The target is a Rieske domain-containing protein.

Target sequence: MDYFKIAKINDFKDKHIKSFSIFGKKIGIIQHKDKKFSGIEVSCKHQGADLTAGKIEGTIATCHRHQWKYDLDTGKCLTNDSPDLRKYDVQVRGEDIYISFLPQE

Starting minibinder: NSLMSREEVKQEMLRYFQQIADPRNSQEERRRLYREMLRFIRENGQEDLFAIVLRVFRDSPDAEFLKDYIRENYPEAWERIQQ

Co-folded model of the target and the binder:
């Protein structure tokens, strides 16, 4: 299994979510309240807008363009018939954060 | 002539992925970066990672270029990917 070092834990001291532009999409790394990390696509399926540029309330992101809402924990769109956001496996190794680019089921 | 570790190669691949993602790139600039990345991977003996490159960029407008380039320039690696 191939994991890539994408960030450090300390990168999240001031923000709990960061967006990374990789291979033509945006992938979000989220630090949760329990300090665990997850990875999820943050490109809105409607027009590709960065969901992290809109309002995020708990796990619910609202795309700033057309107000589509996604649950960043499940990847599901809550307001429209949309494909799910892809989830990516994230591991903490020491002070570093690793991601696999093989999507989770 | 020292080979980089697998971790070091993957970190460099991630740098290439991010450079290629720059929307200011022309097609010519993206193709140069792909070729450089593939050569770098090959020079470090890690061509099994070409499958990851193909998967990462499968929805890119450059996907067909990548397949053709690997097939033409790295036929042994291409054969392994097809298995």

Nothing here is measured in a laboratory: every structure and every effect is a computed prediction.

The first step puts glutamate in place of Lys10 and arginine in place of Gln11, in the binder's first helix, and is predicted to be an affinity-reducing change. Lys10 forms a salt bridge with target Asp2, lies against target Phe4 and hydrogen-bonds to the backbone of target Tyr3, while Gln11 bonds to the backbone of target Lys5. The variant has no reliable pose. Both substitutions bring like charges together, a plausible cause, and the starting design remains the baseline.

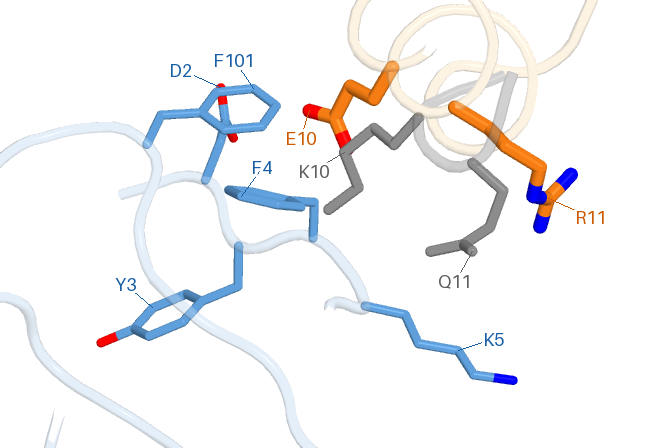
Glutamate replacing Lys10 and arginine replacing Gln11 near target Asp2, Tyr3, Phe4 and Lys5, with old side chains gray, new ones orange and target residues blue. Here and below, any dashes link polar atoms that lie close in one sampled model; the text goes by what most predictions agree on, which may be fewer bonds.

With phenylalanine in place of Lys10 and proline in place of Arg58, predicted affinity would seem to be lower, and the baseline stands. The complex becomes uncertain. Phenylalanine cannot supply the lysine's salt bridge to target Asp2, and although proline removes a positive charge near target Arg86, it may distort the end of the binder's third helix.

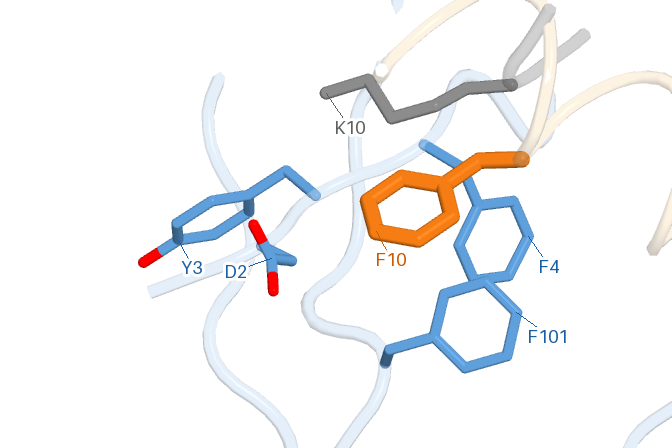
Phenylalanine replacing Lys10, beside target Asp2, Tyr3 and Phe4.

Valine in place of Phe17, with leucine in place of Val56, is modelled as binding-neutral and is not kept. From the first helix, Phe17 rests on target Phe4, Ile22 and Phe101, whereas the smaller valine meets target Phe23. In the third helix, leucine keeps Val56's contacts with target Phe23 and Phe101 and adds Leu102. Binder Leu14 also reaches target Phe23, so nonpolar contact appears to be redistributed for no net benefit.

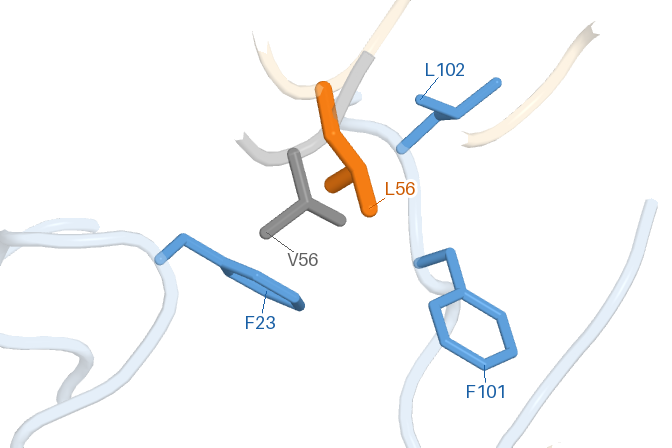
Leucine replacing Val56, among target Phe23, Phe101 and Leu102.

When leucine in place of Gln18 and glutamine in place of Val56 are introduced, predicted binding declines, so neither stays. Gln18, in the first helix, only grazes target Ser21, but Val56 sits against the rings of target Phe23 and Phe101. A longer, polar side chain may fit badly there, though the variant cannot be placed well enough to tell.

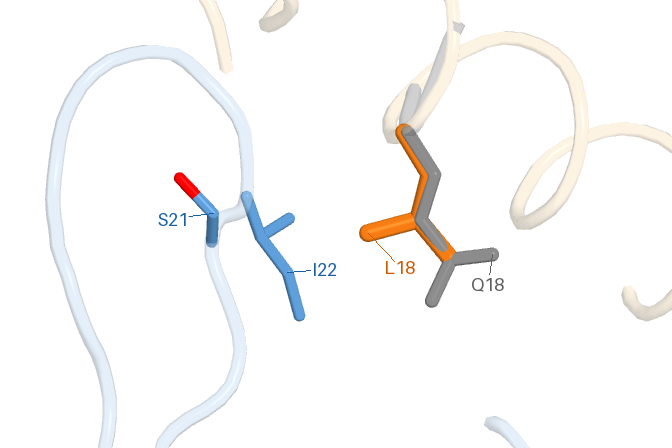
Leucine replacing Gln18 near target Ser21 and Ile22, overlaid on the baseline pose.

The variant with histidine in place of Met37 and leucine in place of Phe57 is computed to be affinity-neutral, leaving the baseline as it is. Neither side chain at position 37, in the second helix, holds a steady contact with the target. Leucine at 57, in the third, meets target Phe23 as the phenylalanine does, suggesting that this contact needs no aromatic ring.

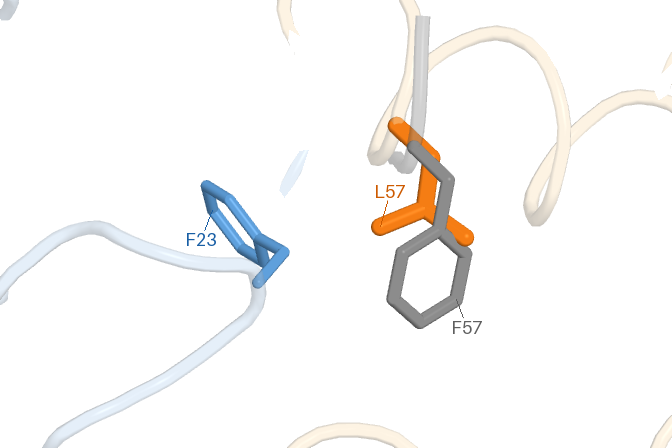
Leucine replacing Phe57, next to target Phe23.

Tyrosine in place of Phe17 and leucine in place of Arg55 appear to leave predicted affinity lower, and both are dropped. Tyrosine brings a hydroxyl to a ring that lies among target Phe4, Ile22 and Phe101, where it may find no hydrogen-bond partner. Leucine shortens the third-helix side chain that leans on target Leu102. Without a dependable pose, either could be responsible.

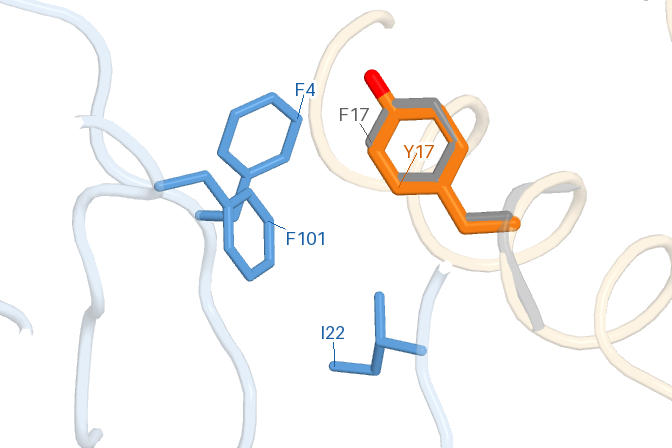
Tyrosine replacing Phe17 among target Phe4, Ile22 and Phe101, overlaid on the baseline pose.

Glutamine in place of Leu14, with isoleucine in place of Phe17, is expected to hinder binding and is set aside. The original residues sit a turn apart on the first helix and together cover target Phe4 and Phe101. Making one polar while shrinking the other probably weakens that cover, and the variant finds no settled position.

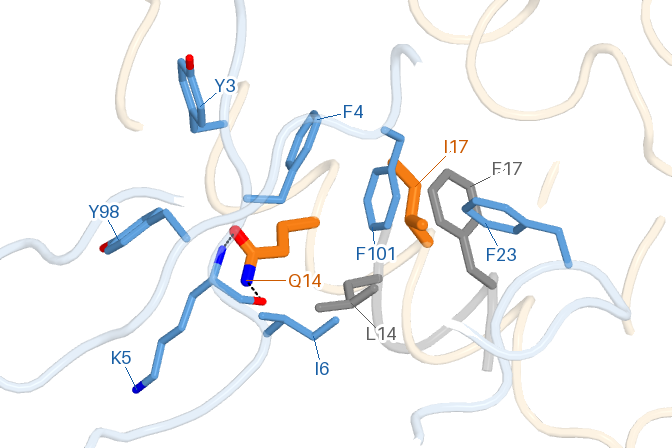
Glutamine replacing Leu14 and isoleucine replacing Phe17, with target Phe4, Ile6, Phe23 and Phe101.

When the baseline is given methionine in place of Arg6 and glutamine in place of Glu7, modelled binding declines, and the pair is discarded. Near the start of the first helix, Arg6 forms a salt bridge with target Asp2, while Glu7 merely brushes target Tyr3 and Tyr98. No trustworthy complex emerges. The lost salt bridge is the readier explanation, but a role for Glu7 cannot be excluded.

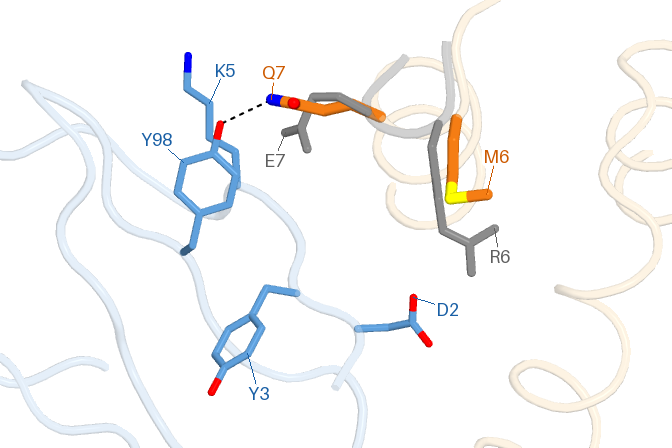
Methionine replacing Arg6 and glutamine replacing Glu7, near target Asp2, Tyr3 and Tyr98.

Phenylalanine in place of Glu7, with tyrosine in place of Val56, is a predicted affinity-reducing change and is not adopted. Glu7 is at the edge of the interface, whereas Val56 presses on target Phe23 and Phe101. Tyrosine may be too bulky for that space, although the variant's pose is too uncertain to show it.

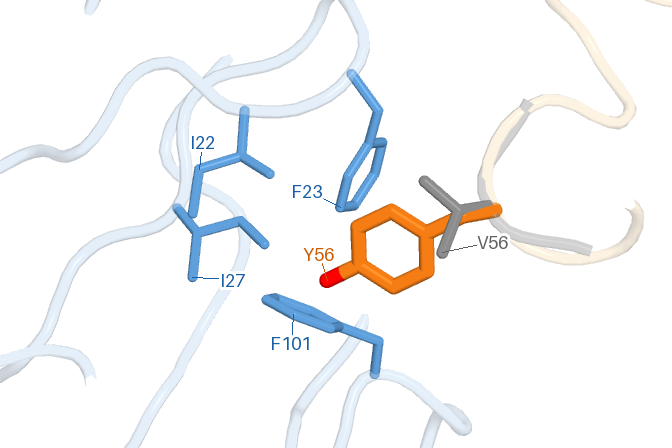
Tyrosine replacing Val56 near target Ile22, Phe23, Ile27 and Phe101, overlaid on the baseline pose.

It would seem that leucine in place of Gln18, now with arginine in place of Val56, leaves computed affinity lower, so the baseline holds. The binder is not reliably placed. Burying a long, charged side chain against target Phe23 and Phe101 is likely to be costly, but the leucine near target Ser21 has now featured in two losses and may contribute.

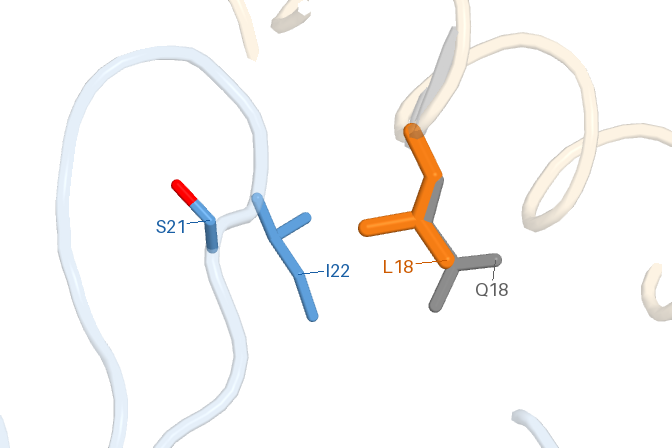
Leucine replacing Gln18 beside target Ser21 and Ile22, superimposed on the baseline pose.

Phenylalanine in place of Leu14 and valine in place of Arg55 are together predicted to be binding-neutral and are not carried forward. The ring retains the leucine's contacts with target Phe4 and Phe101 and extends to Ile6 and Ile22. Valine still touches target Leu102, and binder Asp59 gains a salt bridge with target Lys25. There seems to be room at position 14, but the added contacts bring no evident gain.

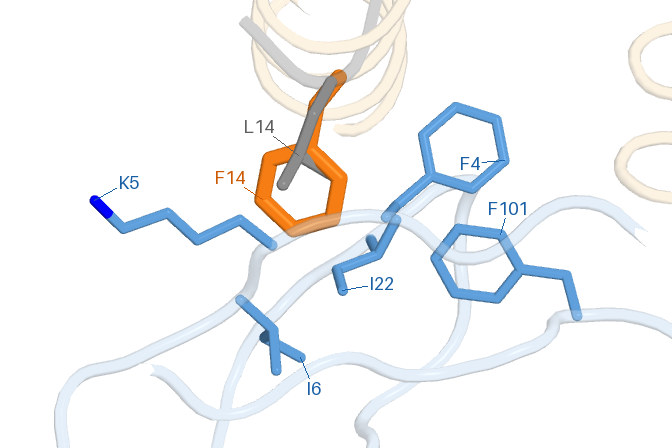
Phenylalanine replacing Leu14, among target Phe4, Ile6, Ile22 and Phe101.

When phenylalanine in place of Leu49 and tyrosine in place of Arg58 enter the third helix, predicted binding holds steady, and the baseline is unchanged. Position 49 only skims target Asp2 with either side chain. Tyrosine trades a like-charge approach to target Arg86 for a hydrogen bond, and binder Asp59 again pairs with target Lys25. These favorable-looking contacts do not explain the flat result.

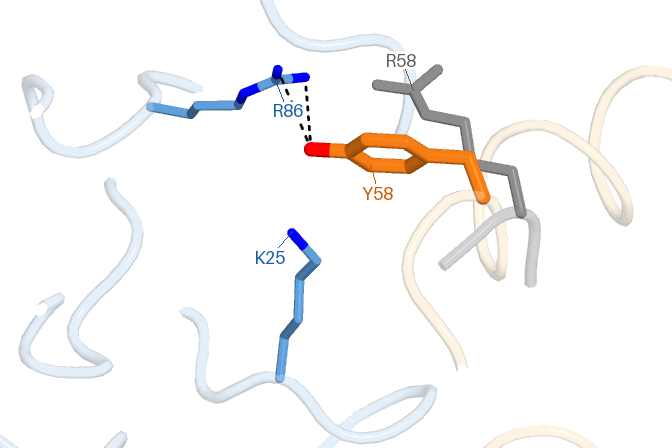
Tyrosine replacing Arg58, with target Lys25 and Arg86.

The variant with asparagine in place of Phe17 and glutamate in place of Arg55 is predicted to be affinity-enhancing and becomes the baseline. Asparagine gives up the ring's contacts with target Phe4 and Phe101, lies against Ile22 and Phe23, and hydrogen-bonds to the target backbone at Ser21 and Phe23. Glutamate keeps the contact with target Leu102, adds Pro103 and forms a salt bridge with Arg86. Binder Met13 and Leu14 now also reach target Phe23, and the backbone of binder Val56 bonds to target Lys25. A short amide suits exposed backbone, and an acid suits a nearby arginine, so either substitution or both could account for the gain.

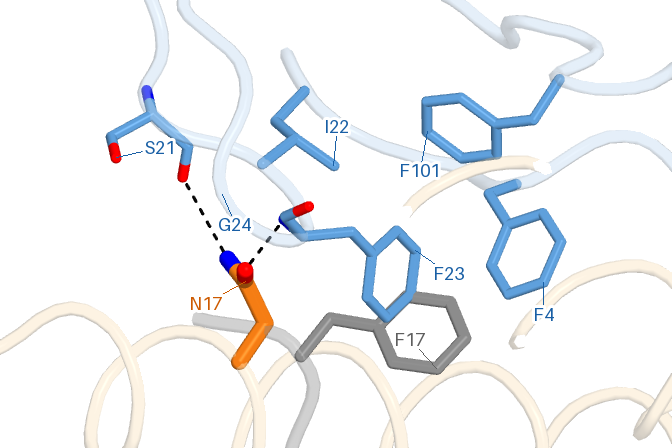
Asparagine replacing Phe17, with target Phe4, Ser21, Ile22, Phe23 and Phe101.

Against this baseline, glutamine in place of Glu7 and arginine in place of Glu55 appear to leave modelled affinity lower, and neither is kept. Restoring arginine removes the salt bridge to target Arg86, and the pose becomes unreliable. That supports a role for Glu55 without isolating it, since glutamine at 7 also features in an earlier loss, even though Glu7 scarcely reaches target Tyr98.

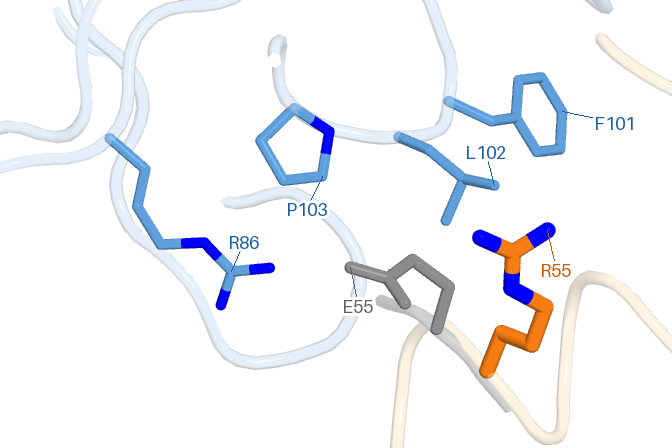
Arginine replacing Glu55, near target Arg86, Leu102 and Pro103.

Leucine in place of Lys10, with tryptophan in place of Gln11, is predicted to hinder binding severely and is rejected. Leucine can reproduce neither the salt bridge to target Asp2 nor the bond to the backbone of target Tyr3. Tryptophan adds bulk where Gln11 now only grazes target Lys5. No firm pose results, and losing the lysine's polar contacts is a likely reason.

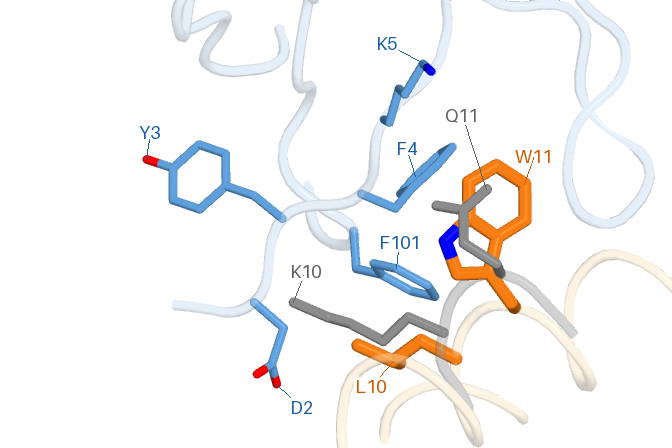
Leucine replacing Lys10 and tryptophan replacing Gln11, beside target Asp2, Tyr3, Phe4 and Lys5.

When arginine in place of Glu7 and phenylalanine in place of Leu49 are introduced, computed binding declines sharply, so the baseline stays. The original residues make only glancing contact, with target Tyr98 and Asp2 respectively, and the variant cannot be placed with confidence. The contacts do not explain so large a loss. Phenylalanine at 49 is tolerated on the earlier baseline, which casts some suspicion on the charge reversal at 7.

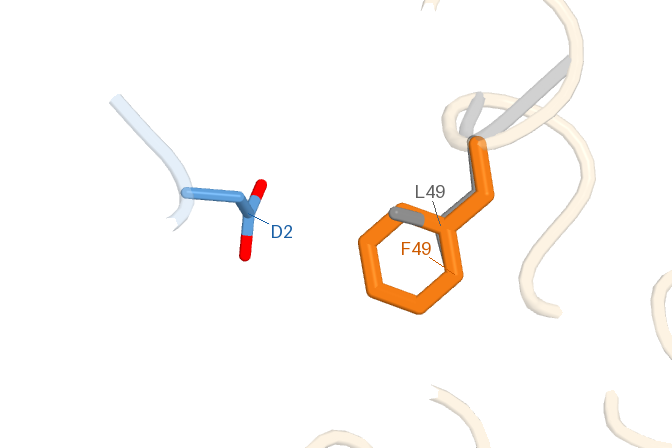
Phenylalanine replacing Leu49 near target Asp2, overlaid on the baseline pose.

Serine in place of Phe57, with alanine in place of Arg58, is predicted to be a strongly affinity-enhancing change, and both join the baseline. Serine hardly reaches target Phe23, where the phenylalanine rests, but Tyr34 and Met37 of the binder's second helix now close against that ring. Binder Leu14 shifts from target Phe23 to Phe101, and the backbone bond from binder Val56 to target Lys25 is lost. Alanine makes no steady contact, but removes the positive charge beside target Arg86. The smaller side chains may let the helices seat better around target Phe23, relieve repulsion, or both; this step does not separate their effects.

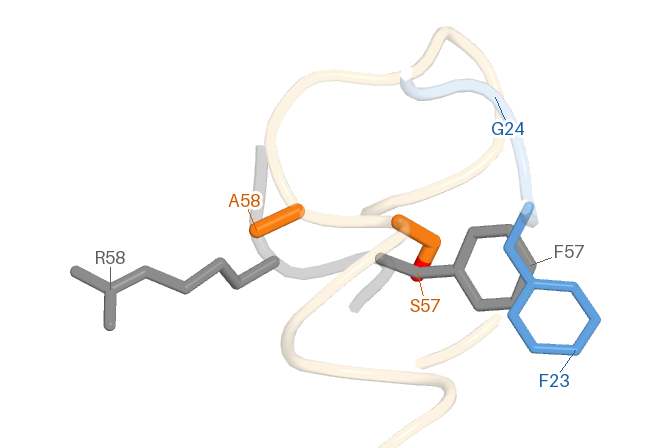
Serine replacing Phe57 and alanine replacing Arg58, near target Phe23 and Gly24.

It would seem that isoleucine in place of Val53 and asparagine in place of Val56 leave predicted affinity where it is, and they are not retained. Position 53, in the third helix, meets target Phe23 either way. Val56 here touches target Ile22, Phe23, Lys25 and Phe101; asparagine keeps the first two and hydrogen-bonds to the backbone of Phe101. Binder Glu55 gains a salt bridge with target Lys25, while binder Gln11, Leu14 and Asn17 lose their packing against target Lys5, Phe101 and Ile22, respectively. The new polar contacts may offset those losses.

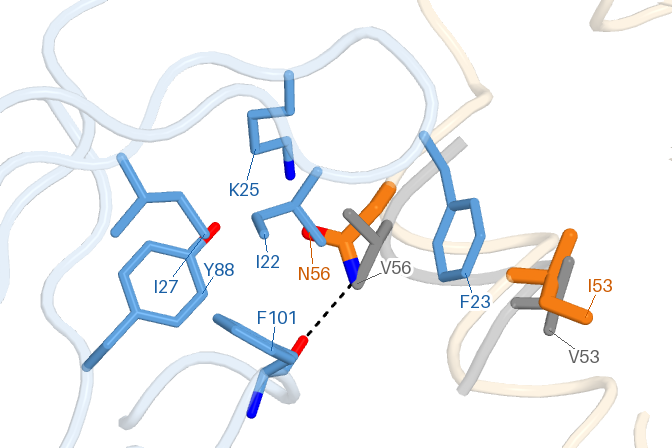
Isoleucine replacing Val53 and asparagine replacing Val56, among target Ile22, Phe23, Lys25 and Phe101.

Proline in place of Arg6, with isoleucine in place of Lys10, is expected to hinder binding greatly and is dropped. Isoleucine still lies against target Asp2 and Phe4, but both salt bridges to Asp2 vanish, as does the bond to the backbone of target Tyr3. Proline holds no steady contact, and binder Gln11 and Leu14 come away from target Lys5 and Phe101. Binder Ile52 does reach target Asp2, binder Asp48 no longer crowds that like charge, and binder Asp59 pairs with target Lys45, but these do not compensate. Packing alone seems a poor substitute for positive charge here.

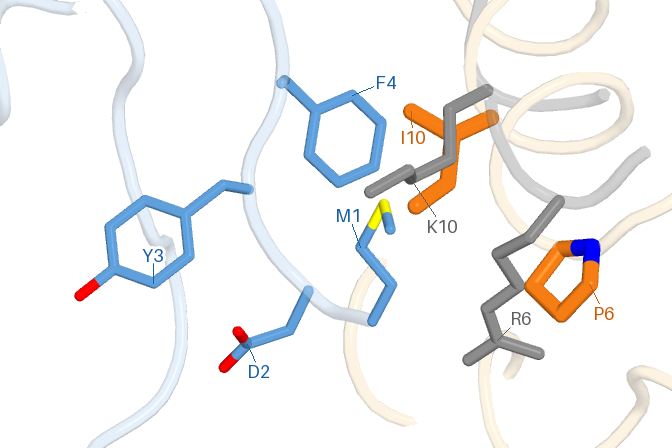
Proline replacing Arg6 and isoleucine replacing Lys10, with target Met1, Asp2, Tyr3 and Phe4.

The best design overall carries asparagine in place of Phe17, glutamate in place of Arg55, serine in place of Phe57 and alanine in place of Arg58. Its predicted binding is far better than that of the starting design, and its interface is modelled with confidence.

Final sequence: NSLMSREEVKQEMLRYNQQIADPRNSQEERRRLYREMLRFIRENGQEDLFAIVLEVSADSPDAEFLKDYIRENYPEAWERIQQ

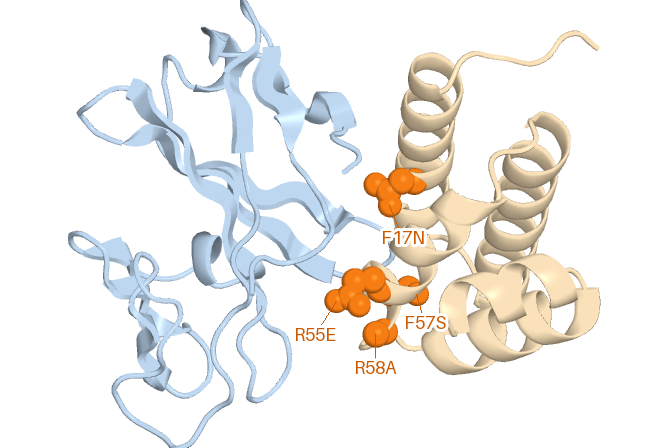
The whole final complex, with the target pale blue, the binder pale orange and side chains that differ from the start as orange spheres.

The predictions favor a binder that covers the target's Phe4, Ile22, Phe23 and Phe101 with nonpolar side chains and secures the edges with polar ones. Binder Met13, Leu14, Tyr34, Met37, Ile52, Val53 and Val56 provide the cover. Position 14 tolerates a larger hydrophobic ring. Position 56 accepts valine, leucine or asparagine, whereas variants with the longer glutamine, arginine or tyrosine all lose ground, so size may matter there more than polarity.

Around that patch, the favored binder has arginine at 6 and lysine at 10 facing target Asp2, a short amide at 17 for the target backbone at Ser21 and Phe23, an acid at 55 for target Arg86, and small residues at 57 and 58. The predictions argue against removing Lys10 or placing positive charge near target Arg86. They also urge caution with binder Glu7, since every variant that replaces it fares worse despite its faint contacts. All substitutions come in pairs, so each preference for a single position remains an inference.